# Designing a minibinder against ENY2

A lone tryptophan sits among the helices of this site on ENY2, a transcription and mRNA export factor from flowering plants. Around it lie leucines, isoleucines, valines and methionines, interspersed with charged side chains. The binder is a three-helix protein of 87 residues.

Target sequence: MKPKASVNRPPTPDVVENVPEREPTLQELINIKLIETGEKERLMELLRERLVDCGWKDEMETLCRAVVKKKGRNNVTVDELVHVITPKGRVSIPDSVKAELLQRIRTFLVSAAL

Starting binder: EKKEKKEEKEKAEKEMKKLEKILLEVFLLEAVALALAKSFKRRDPRMYKRIFAVIKRQMKRAMKGFGKINFKKVRAALKAKKKKKKK

A model of the two together, with the target as the first chain:
Amino acid sequence: MKPKASVNRPPTPDVVENVPEREPTLQELINIKLIETGEKERLMELLRERLVDCGWKDEMETLCRAVVKKKGRNNVTVDELVHVITPKGRVSIPDSVKAELLQRIRTFLVSAAL
Amino acid sequence: EKKEKKEEKEKAEKEMKKLEKILLEVFLLEAVALALAKSFKRRDPRMYKRIFAVIKRQMKRAMKGFGKINFKKVRAALKAKKKKKKK
């Protein structure tokens, strides 16, 4: 019987007390289920496609460039960009895109067996 | 009885809507981050890093909303919907 070099290795230094199992939080369960089912990737692809098709991405790029041009690159603060981008981003997303994503989220939640 | 059952159903639906809103916001913020990366990363790397840091902070803030969700009510609502669907 020949020993396998990688099987009889010294104890792994990263294994400290064999991290105790505990019940996952709601966030952890949802994330695990999203990844296991592939739904996260599908939802992000759907969202990206819809936002491009409705012109949202182009609008956000134009908005960001306009803010930078008006203030100058060194004078624009992160807080200014967030205050411009966040409200405009929410208003610019069509209700149909939000509704489609919400329906997919609801279907996922019902099926996920949390 | 009837009042109690209706109130319980309304509370569960409210919790479900909170959860759905958090997930929607997280997905939207991730989409914003990806769009900014494509648009700005090479053209203005300094501005890109600043915006991206703020978006990541906003995502972390939105994810903290999961702690405000009554998971017990969400589970009950989801089980009821799944049972009705299976009939």
């Amino acid at each position: 019987m020949k020993p396998k070099a990688s099987v009889n290795r010294p104890p792994t230094p990263d294994v400290v007390e064999n991290v105790p199992e505990r019940e996952p939080t709601l966030q952890e369960l949802i994330n695990i289920k999203l990844i296991e089912t592939g739904e996260k990737e599908r939802l992000m692809e759907l969202l990206r496609e819809r936002l491009v098709d409705c012109g949202w991405k182009d609008e956000m790029e134009t908005l960001c460039r306009a803010v930078v041009k008006k203030k100058g690159r060194n004078n624009v603060t992160v807080d200014e960009l967030v205050h411009v981008i966040t409200p405009k981003g929410r208003v610019s997303i069509p209700d149909s895109v939000k509704a489609e994503l919400l329906q997919r989220i609801r279907t996922f939640l019902v099926s996920a067996a949390l | 009885e009837k009042k109690e059952k209706k109130e319980e159903k309304e509370k569960a639906e409210k919790e479900m809507k909170k959860l759905e809103k958090i997930l929607l916001e997280v997905f939207l913020l991730e989409a914003v981050a990806l769009a900014l990366a494509k648009s700005f990363k090479r053209r203005d790397p300094r501005m890109y890093k600043r915006i991206f840091a703020v978006i990541k902070r906003q995502m972390k803030r939105a994810m903290k909303g999961f702690g405000k969700i009554n998971f017990k009510k969400v589970r009950a609502a989801l089980k009821a919907k799944k049972k009705k669907k299976k009939k």

All structures and outcomes here are computed by a structural model, so they are plausible predictions that no measurement has confirmed. Each design is built on the current lead and compared with it. The starting binder is the first lead.

## R50K

Problem: Binder R50, in helix 2, lies against target V78 and hydrogen-bonds to the backbone of V76. What happens when it becomes lysine?

Solution: The modelled interface is about as good as before, and the current lead stays. K50 keeps the V78 contact without the hydrogen bond, which suggests that this bond is dispensable.

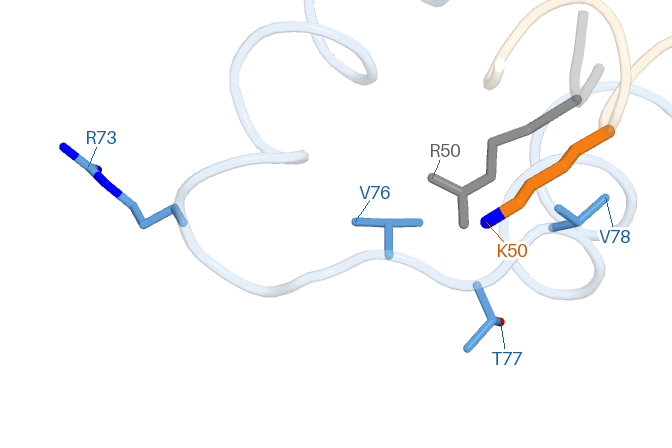
R50K beside target V76 and V78, with the old side chain gray, the new one orange and target residues blue. Throughout, dashed lines are the polar contacts of just the one model drawn; some don't hold up in repeat predictions, and the text doesn't count them.

## E30M, R50E and F66I

Problem: Binder E30 in helix 1 touches target M44, R50 meets V76 and V78, and F66 in helix 2 covers L26, Q27 and I30. How do methionine, glutamate and isoleucine fare in their respective places?

Solution: There is no clear predicted change, so none is kept. M30 adds target K40, E50 retains only V78, and I66 lets go of I30. These positions seem tolerant, although opposing effects could cancel.

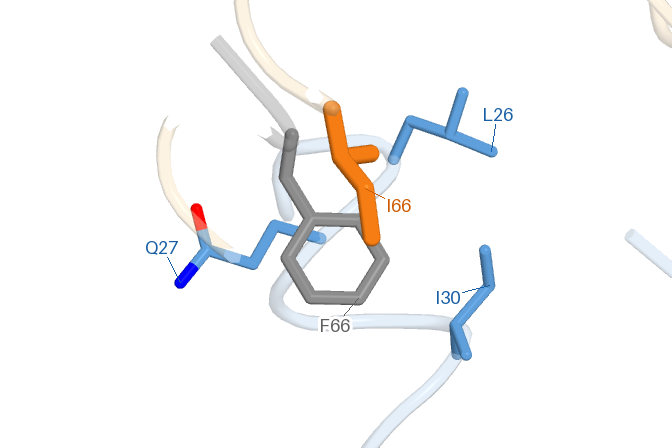
F66I with target L26, Q27 and I30.

## R50A, M63L and F66L

Problem: Along binder helix 2, R50 meets target V76 and V78, M63 touches Q27, and F66 spans L26, Q27 and I30. What follows from alanine at 50 and leucine at the other two?

Solution: The prediction holds level and the current lead remains. A50 still reaches target V78, L63 keeps Q27, and L66 retains Q27 alone. The long arginine and the aromatic ring both appear replaceable.

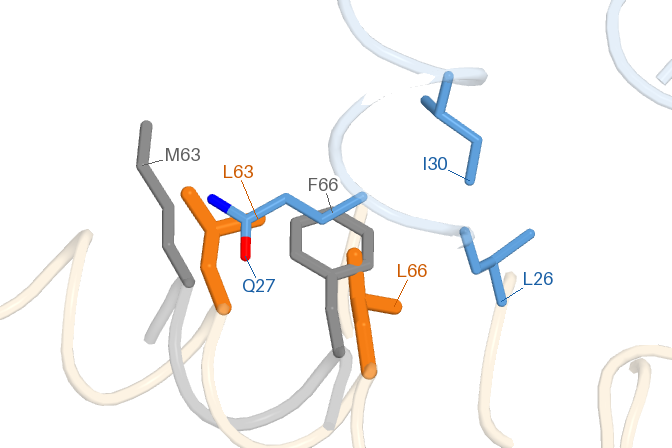
F66L and M63L near target L26, Q27 and I30.

## E30P

Problem: Binder E30 rests against target M44 from within helix 1. What does proline do here?

Solution: The design comes out about even and is not adopted. P30 still touches target M44. Proline lacks a backbone NH and usually strains a helix, so this tolerance deserves caution; the contacts do not explain it.

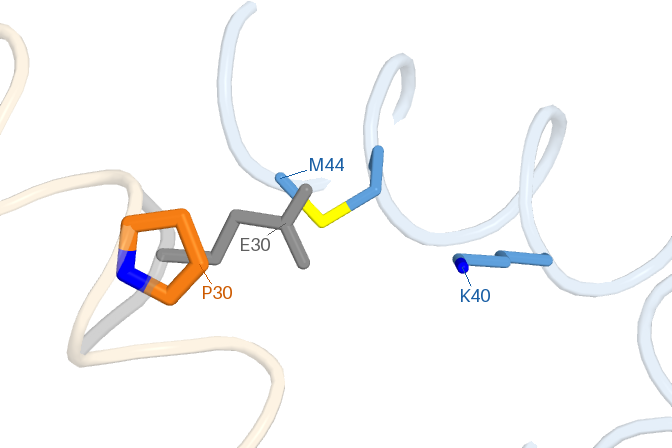
E30P beside target K40 and M44.

## L24V

Problem: Binder L24, in helix 1, lies against target L101 and L102. How does the shorter, branched valine compare?

Solution: Neither a gain nor a loss is predicted, and L24 stays. V24 touches both target leucines and also I105. A smaller hydrophobic side chain apparently serves this nonpolar patch equally well.

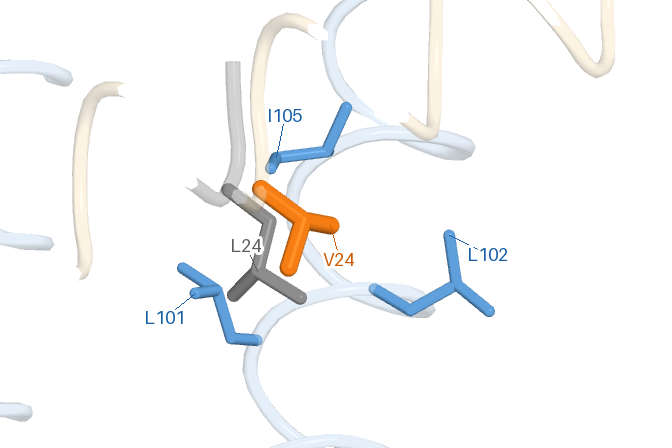
L24V with target L101, L102 and I105.

## L24Q, F40Y and I69L

Problem: Binder L24 touches target L101 and L102, F40 near the end of helix 1 meets C64, and loop residue I69 meets L26. What comes of substituting glutamine, tyrosine and leucine, respectively?

Solution: The modelled interface deteriorates, and the design is dropped. Q24 hydrogen-bonds to the backbone of target K98 and keeps L101 but loses L102. Y40 shifts to L81, while L69 stays on L26. Polar groups at 24 or 40 may be costly among nonpolar neighbours, but no single substitution can be blamed.

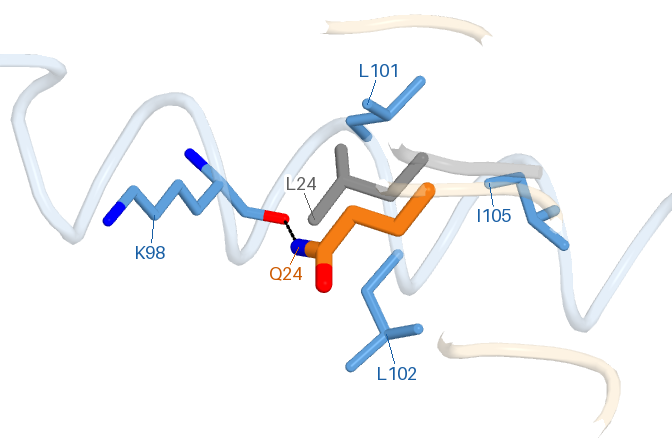
L24Q among target K98, L101, L102 and I105.

## L23S, M63F and F71I

Problem: Binder L23 in helix 1 contacts target I105 and L109, M63 touches Q27, and F71 in helix 3 nestles against L26, L29 and L114. What if they become serine, phenylalanine and isoleucine?

Solution: The result is a large predicted loss, so the current lead stands. S23 loses target L109, I71 loses L29, and F63 remains on Q27. Thinner hydrophobic packing at 23 and 71 is a plausible cause, though this design cannot separate the substitutions.

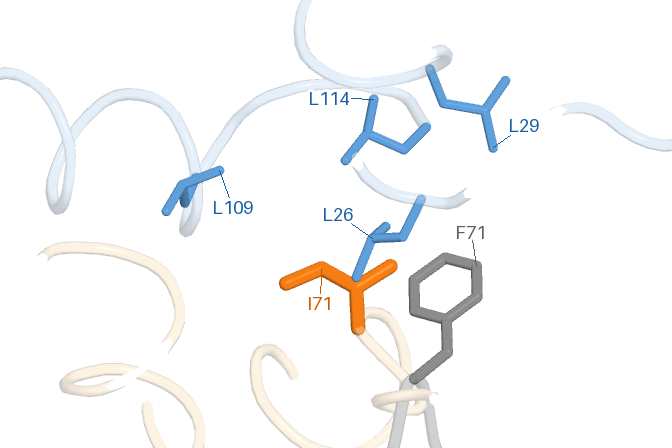
F71I with target L26, L29, L109 and L114.

## D44E, R46I and F71W

Problem: Binder loop residue D44 touches target R73, R46 only grazes N74, and F71 contacts L26, L29 and L114. How does a design with glutamate, isoleucine and tryptophan at these positions perform?

Solution: A loss is predicted, and all are discarded. E44 forms a salt bridge with target R73, I46 finds no lasting partner, and W71 gives up L114. The larger ring may fit the leucine cluster less well, but its effect is not isolated. The new salt bridge does not rescue the combination.

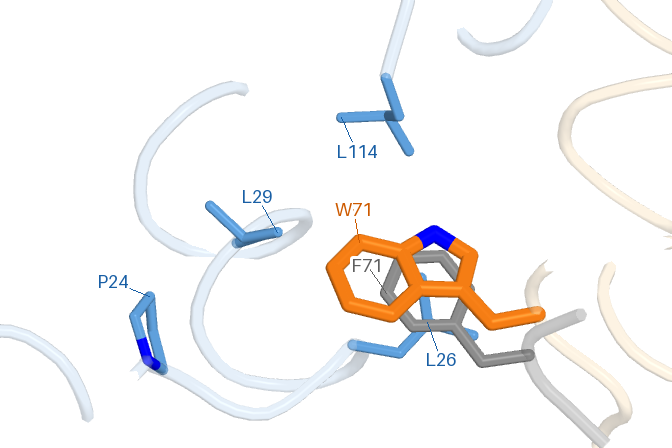
F71W near target P24, L26, L29 and L114.

## F66Y

Problem: The ring of binder F66 lies across target L26, Q27 and I30. What does adding a hydroxyl do?

Solution: The modelled interface is essentially unchanged in quality, leaving the current lead in place. Y66 keeps the same partners and makes no hydrogen bond to the target, so the hydroxyl seems to be accommodated without contributing.

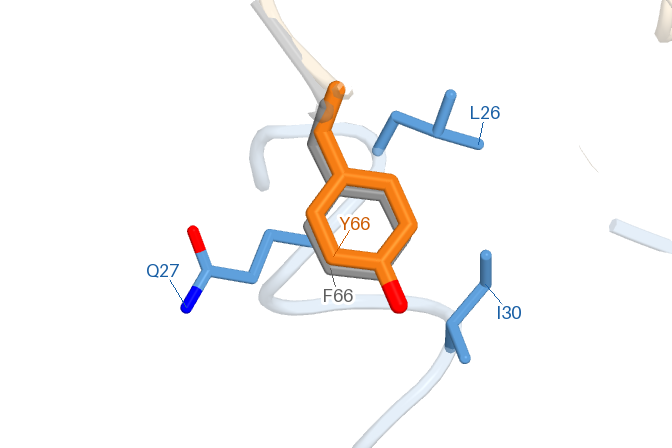
F66Y against target L26, Q27 and I30.

## L19E, L23A and F40I

Problem: In binder helix 1, L19 touches target I30 and L109, L23 touches I105 and L109, and F40 meets C64. What is the effect of glutamate, alanine and isoleucine, in that order?

Solution: The modelled interface deteriorates sharply, and the design is set aside. The binder can no longer be placed reliably, so its new contacts are unknown. Charging one leucine and shortening its neighbour probably disrupts their shared hydrophobic patch, although F40I may also contribute.

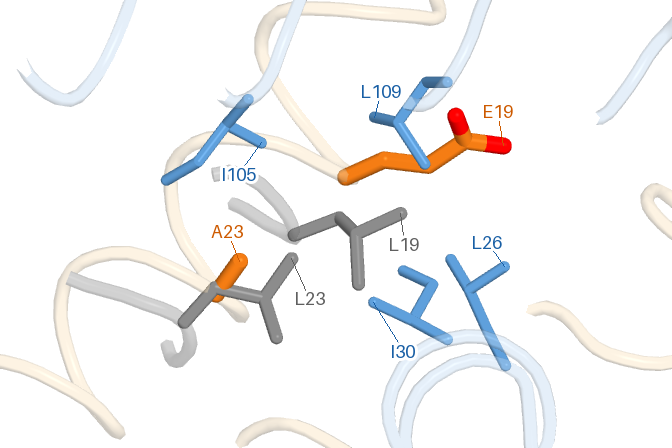
L19E and L23A with target L26, I30, I105 and L109.

## E30K, D44S and M63Q

Problem: Binder E30 touches target M44, D44 touches R73, and M63 touches Q27. How do lysine, serine and glutamine compare at these sites?

Solution: The prediction scarcely moves, and nothing is carried forward. K30 keeps target M44 while approaching the similarly charged K40, S44 has no regular partner, and Q63 stays on Q27. Charge at binder positions 30 and 44 seems to matter little.

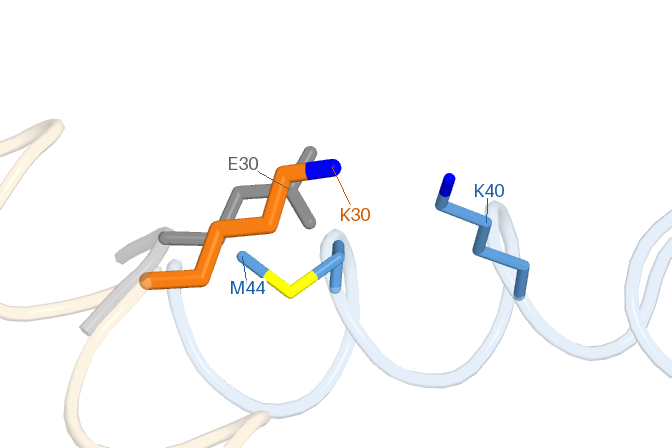
E30K beside target K40 and M44.

## S39W

Problem: Binder S39, late in helix 1, touches target E61 and hydrogen-bonds to it. What happens with tryptophan in its place?

Solution: This design is predicted to be on a par with the current lead, which stays. W39 loses the hydrogen bond and spreads over target E61, C64 and R65. Meanwhile, binder F40 loses C64, and M47 and I51 lose L81, which may offset the added coverage.

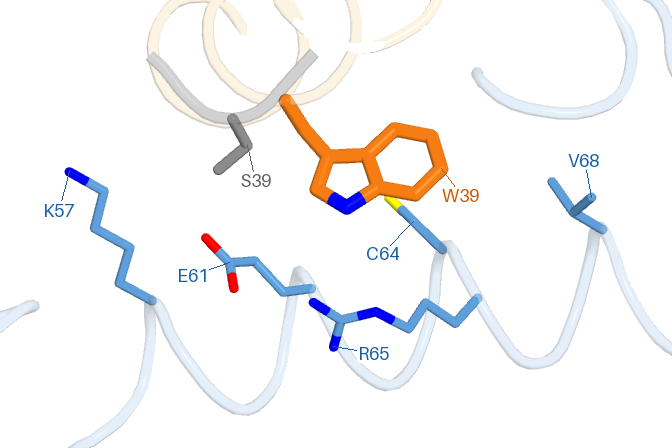
S39W near target E61, C64 and R65.

## V32M

Problem: Binder V32, in helix 1, sits against the target's tryptophan, W56. What does a longer, flexible methionine change?

Solution: No appreciable gain or loss is predicted, so valine remains. M32 keeps target W56 and extends to G89 and I93. There seems to be room here, but filling it brings no evident advantage.

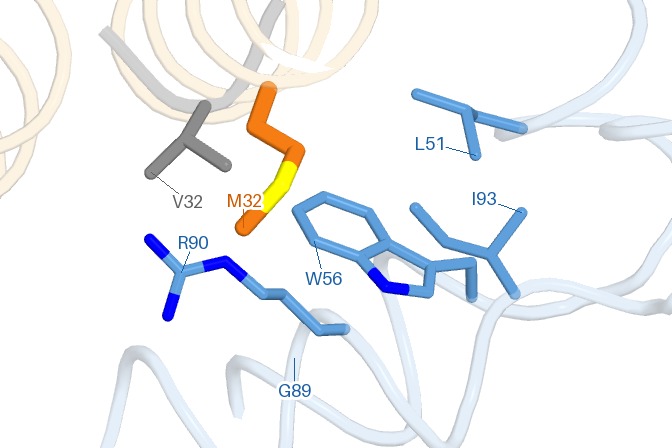
V32M with target W56, G89 and I93.

## V54A

Problem: Binder V54, in helix 2, contacts target V78 and V82. What follows from trimming it to alanine?

Solution: The modelled interface holds steady, and the current lead is retained. A54 touches only target V82, suggesting that the valine's contact with V78 contributes little.

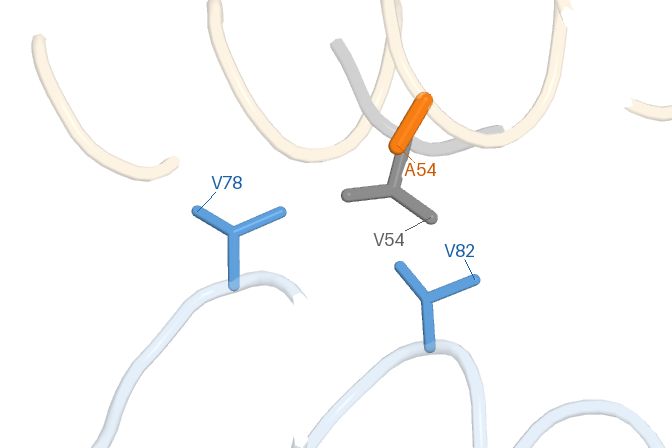
V54A beside target V78 and V82.

## S39Y

Problem: Binder S39 offers a small side chain and a hydrogen bond to target E61. How does tyrosine fare there?

Solution: The modelled interface improves, and this design becomes the current lead. Y39 trades target E61 for contact with C64. Elsewhere, binder D44 gains a salt bridge with target K71, and binder R43 no longer sits close to the like charge of target R65. Tyrosine may seat this end of the helix better, but tryptophan also reaches C64 without a gain, so that contact alone cannot explain the result.

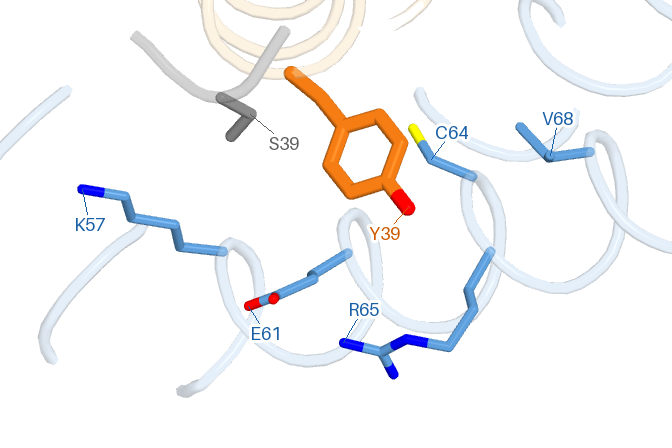
S39Y near target E61, C64 and R65.

## A31V

Problem: In the current lead, which now carries Y39, binder A31 in helix 1 faces target L47. What does valine do in this spot?

Solution: The substitution brings a predicted loss and is not kept. V31 touches target M44 and L51 as well as L47, yet the wider contact does not help. Its branched side chain may crowd a close approach, and valine also favors helices less than alanine does.

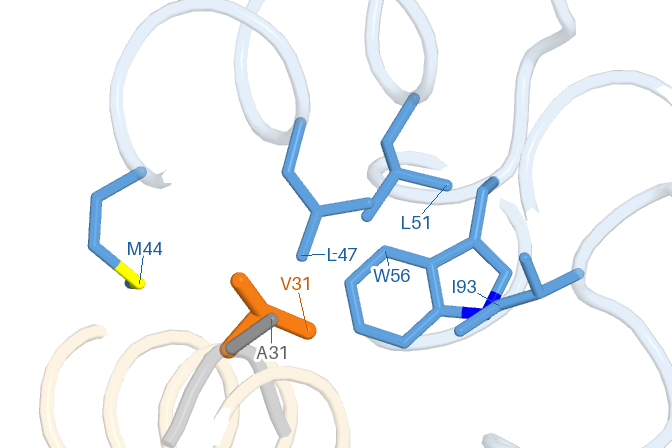
A31V among target M44, L47 and L51.

## L23H

Problem: Binder L23 contacts target I30, I105 and L109 in the current lead. How does histidine compare?

Solution: The modelled interface deteriorates, so leucine stays. H23 retains only target I105, and binder L19 also loses I30. A polar ring probably suits this greasy patch poorly. This substitution isolates position 23 and agrees with the losses in the designs containing serine or alanine there.

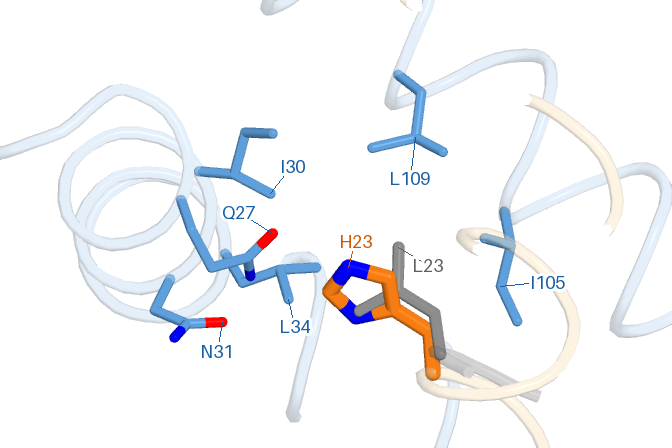
L23H with target I30, I105 and L109.

## V54K, I55Y and F66I

Problem: In helix 2 of the current lead, V54 touches target V82 and H83, I55 touches T86, and F66 meets L26 and Q27. What results from lysine, tyrosine and isoleucine, respectively?

Solution: A gain is predicted, and the design takes over as the current lead. K54 lies along target V78 and V82 and forms a salt bridge with D79. Y55 contacts V82 and T86 and hydrogen-bonds to the latter, while I66 keeps the old partners. K54 and Y55 each combine a nonpolar surface with a polar tip, which plausibly suits this mixed patch, but neither is tested alone.

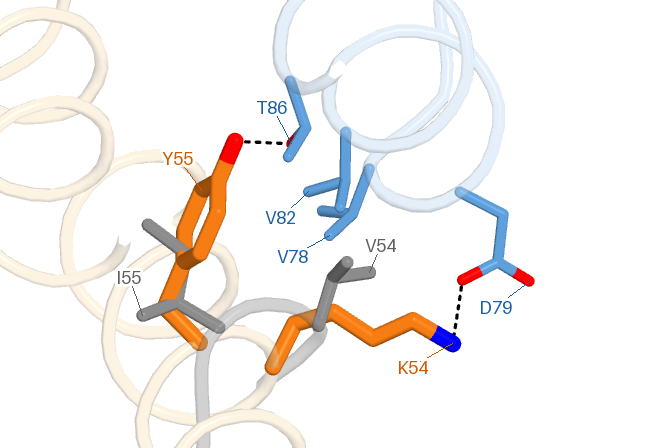
V54K and I55Y with target V78, D79, V82 and T86, the old binder laid onto the new pose.

## The resulting binder

The best design overall carries S39Y, V54K, I55Y and F66I. It shows a large predicted gain over the starting binder, and its interface is modelled with confidence.

Final binder: EKKEKKEEKEKAEKEMKKLEKILLEVFLLEAVALALAKYFKRRDPRMYKRIFAKYKRQMKRAMKGIGKINFKKVRAALKAKKKKKKK

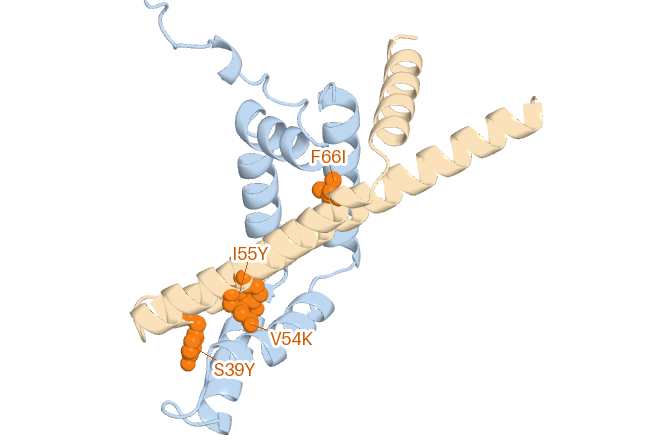
The whole final complex, with the target pale blue, the binder pale orange and the side chains that differ from the start as orange spheres.

## What the target wants from a binder

The predictions favor a long hydrophobic face on binder helix 1. L19 and L23 cover target I30 and L109, with the firmest evidence for leucine at 23. Position 24 accepts leucine or valine against target L101, and position 31 prefers alanine to valine opposite L47. Binder F27 and L28 contact the nonpolar middle of the site, and V32 and A35 meet W56, though of these only position 32 is varied. Binder F40 and F71 are safest retained, since every design replacing them loses ground, always alongside other substitutions.

Tyrosine is favored at binder position 39, where it lies against target E61, C64 and R65 in the final model. Lysine at 54 and tyrosine at 55, introduced together with isoleucine at 66, supply polar partners for target D79 and T86 while covering V82. Binder positions 30, 50, 63 and 66 appear permissive.

The predictions argue against polar or very small side chains at 23 and extra bulk at 31, and more tentatively against a charge at 19 or a polar group at 24. An added contact or salt bridge does not by itself ensure a predicted gain.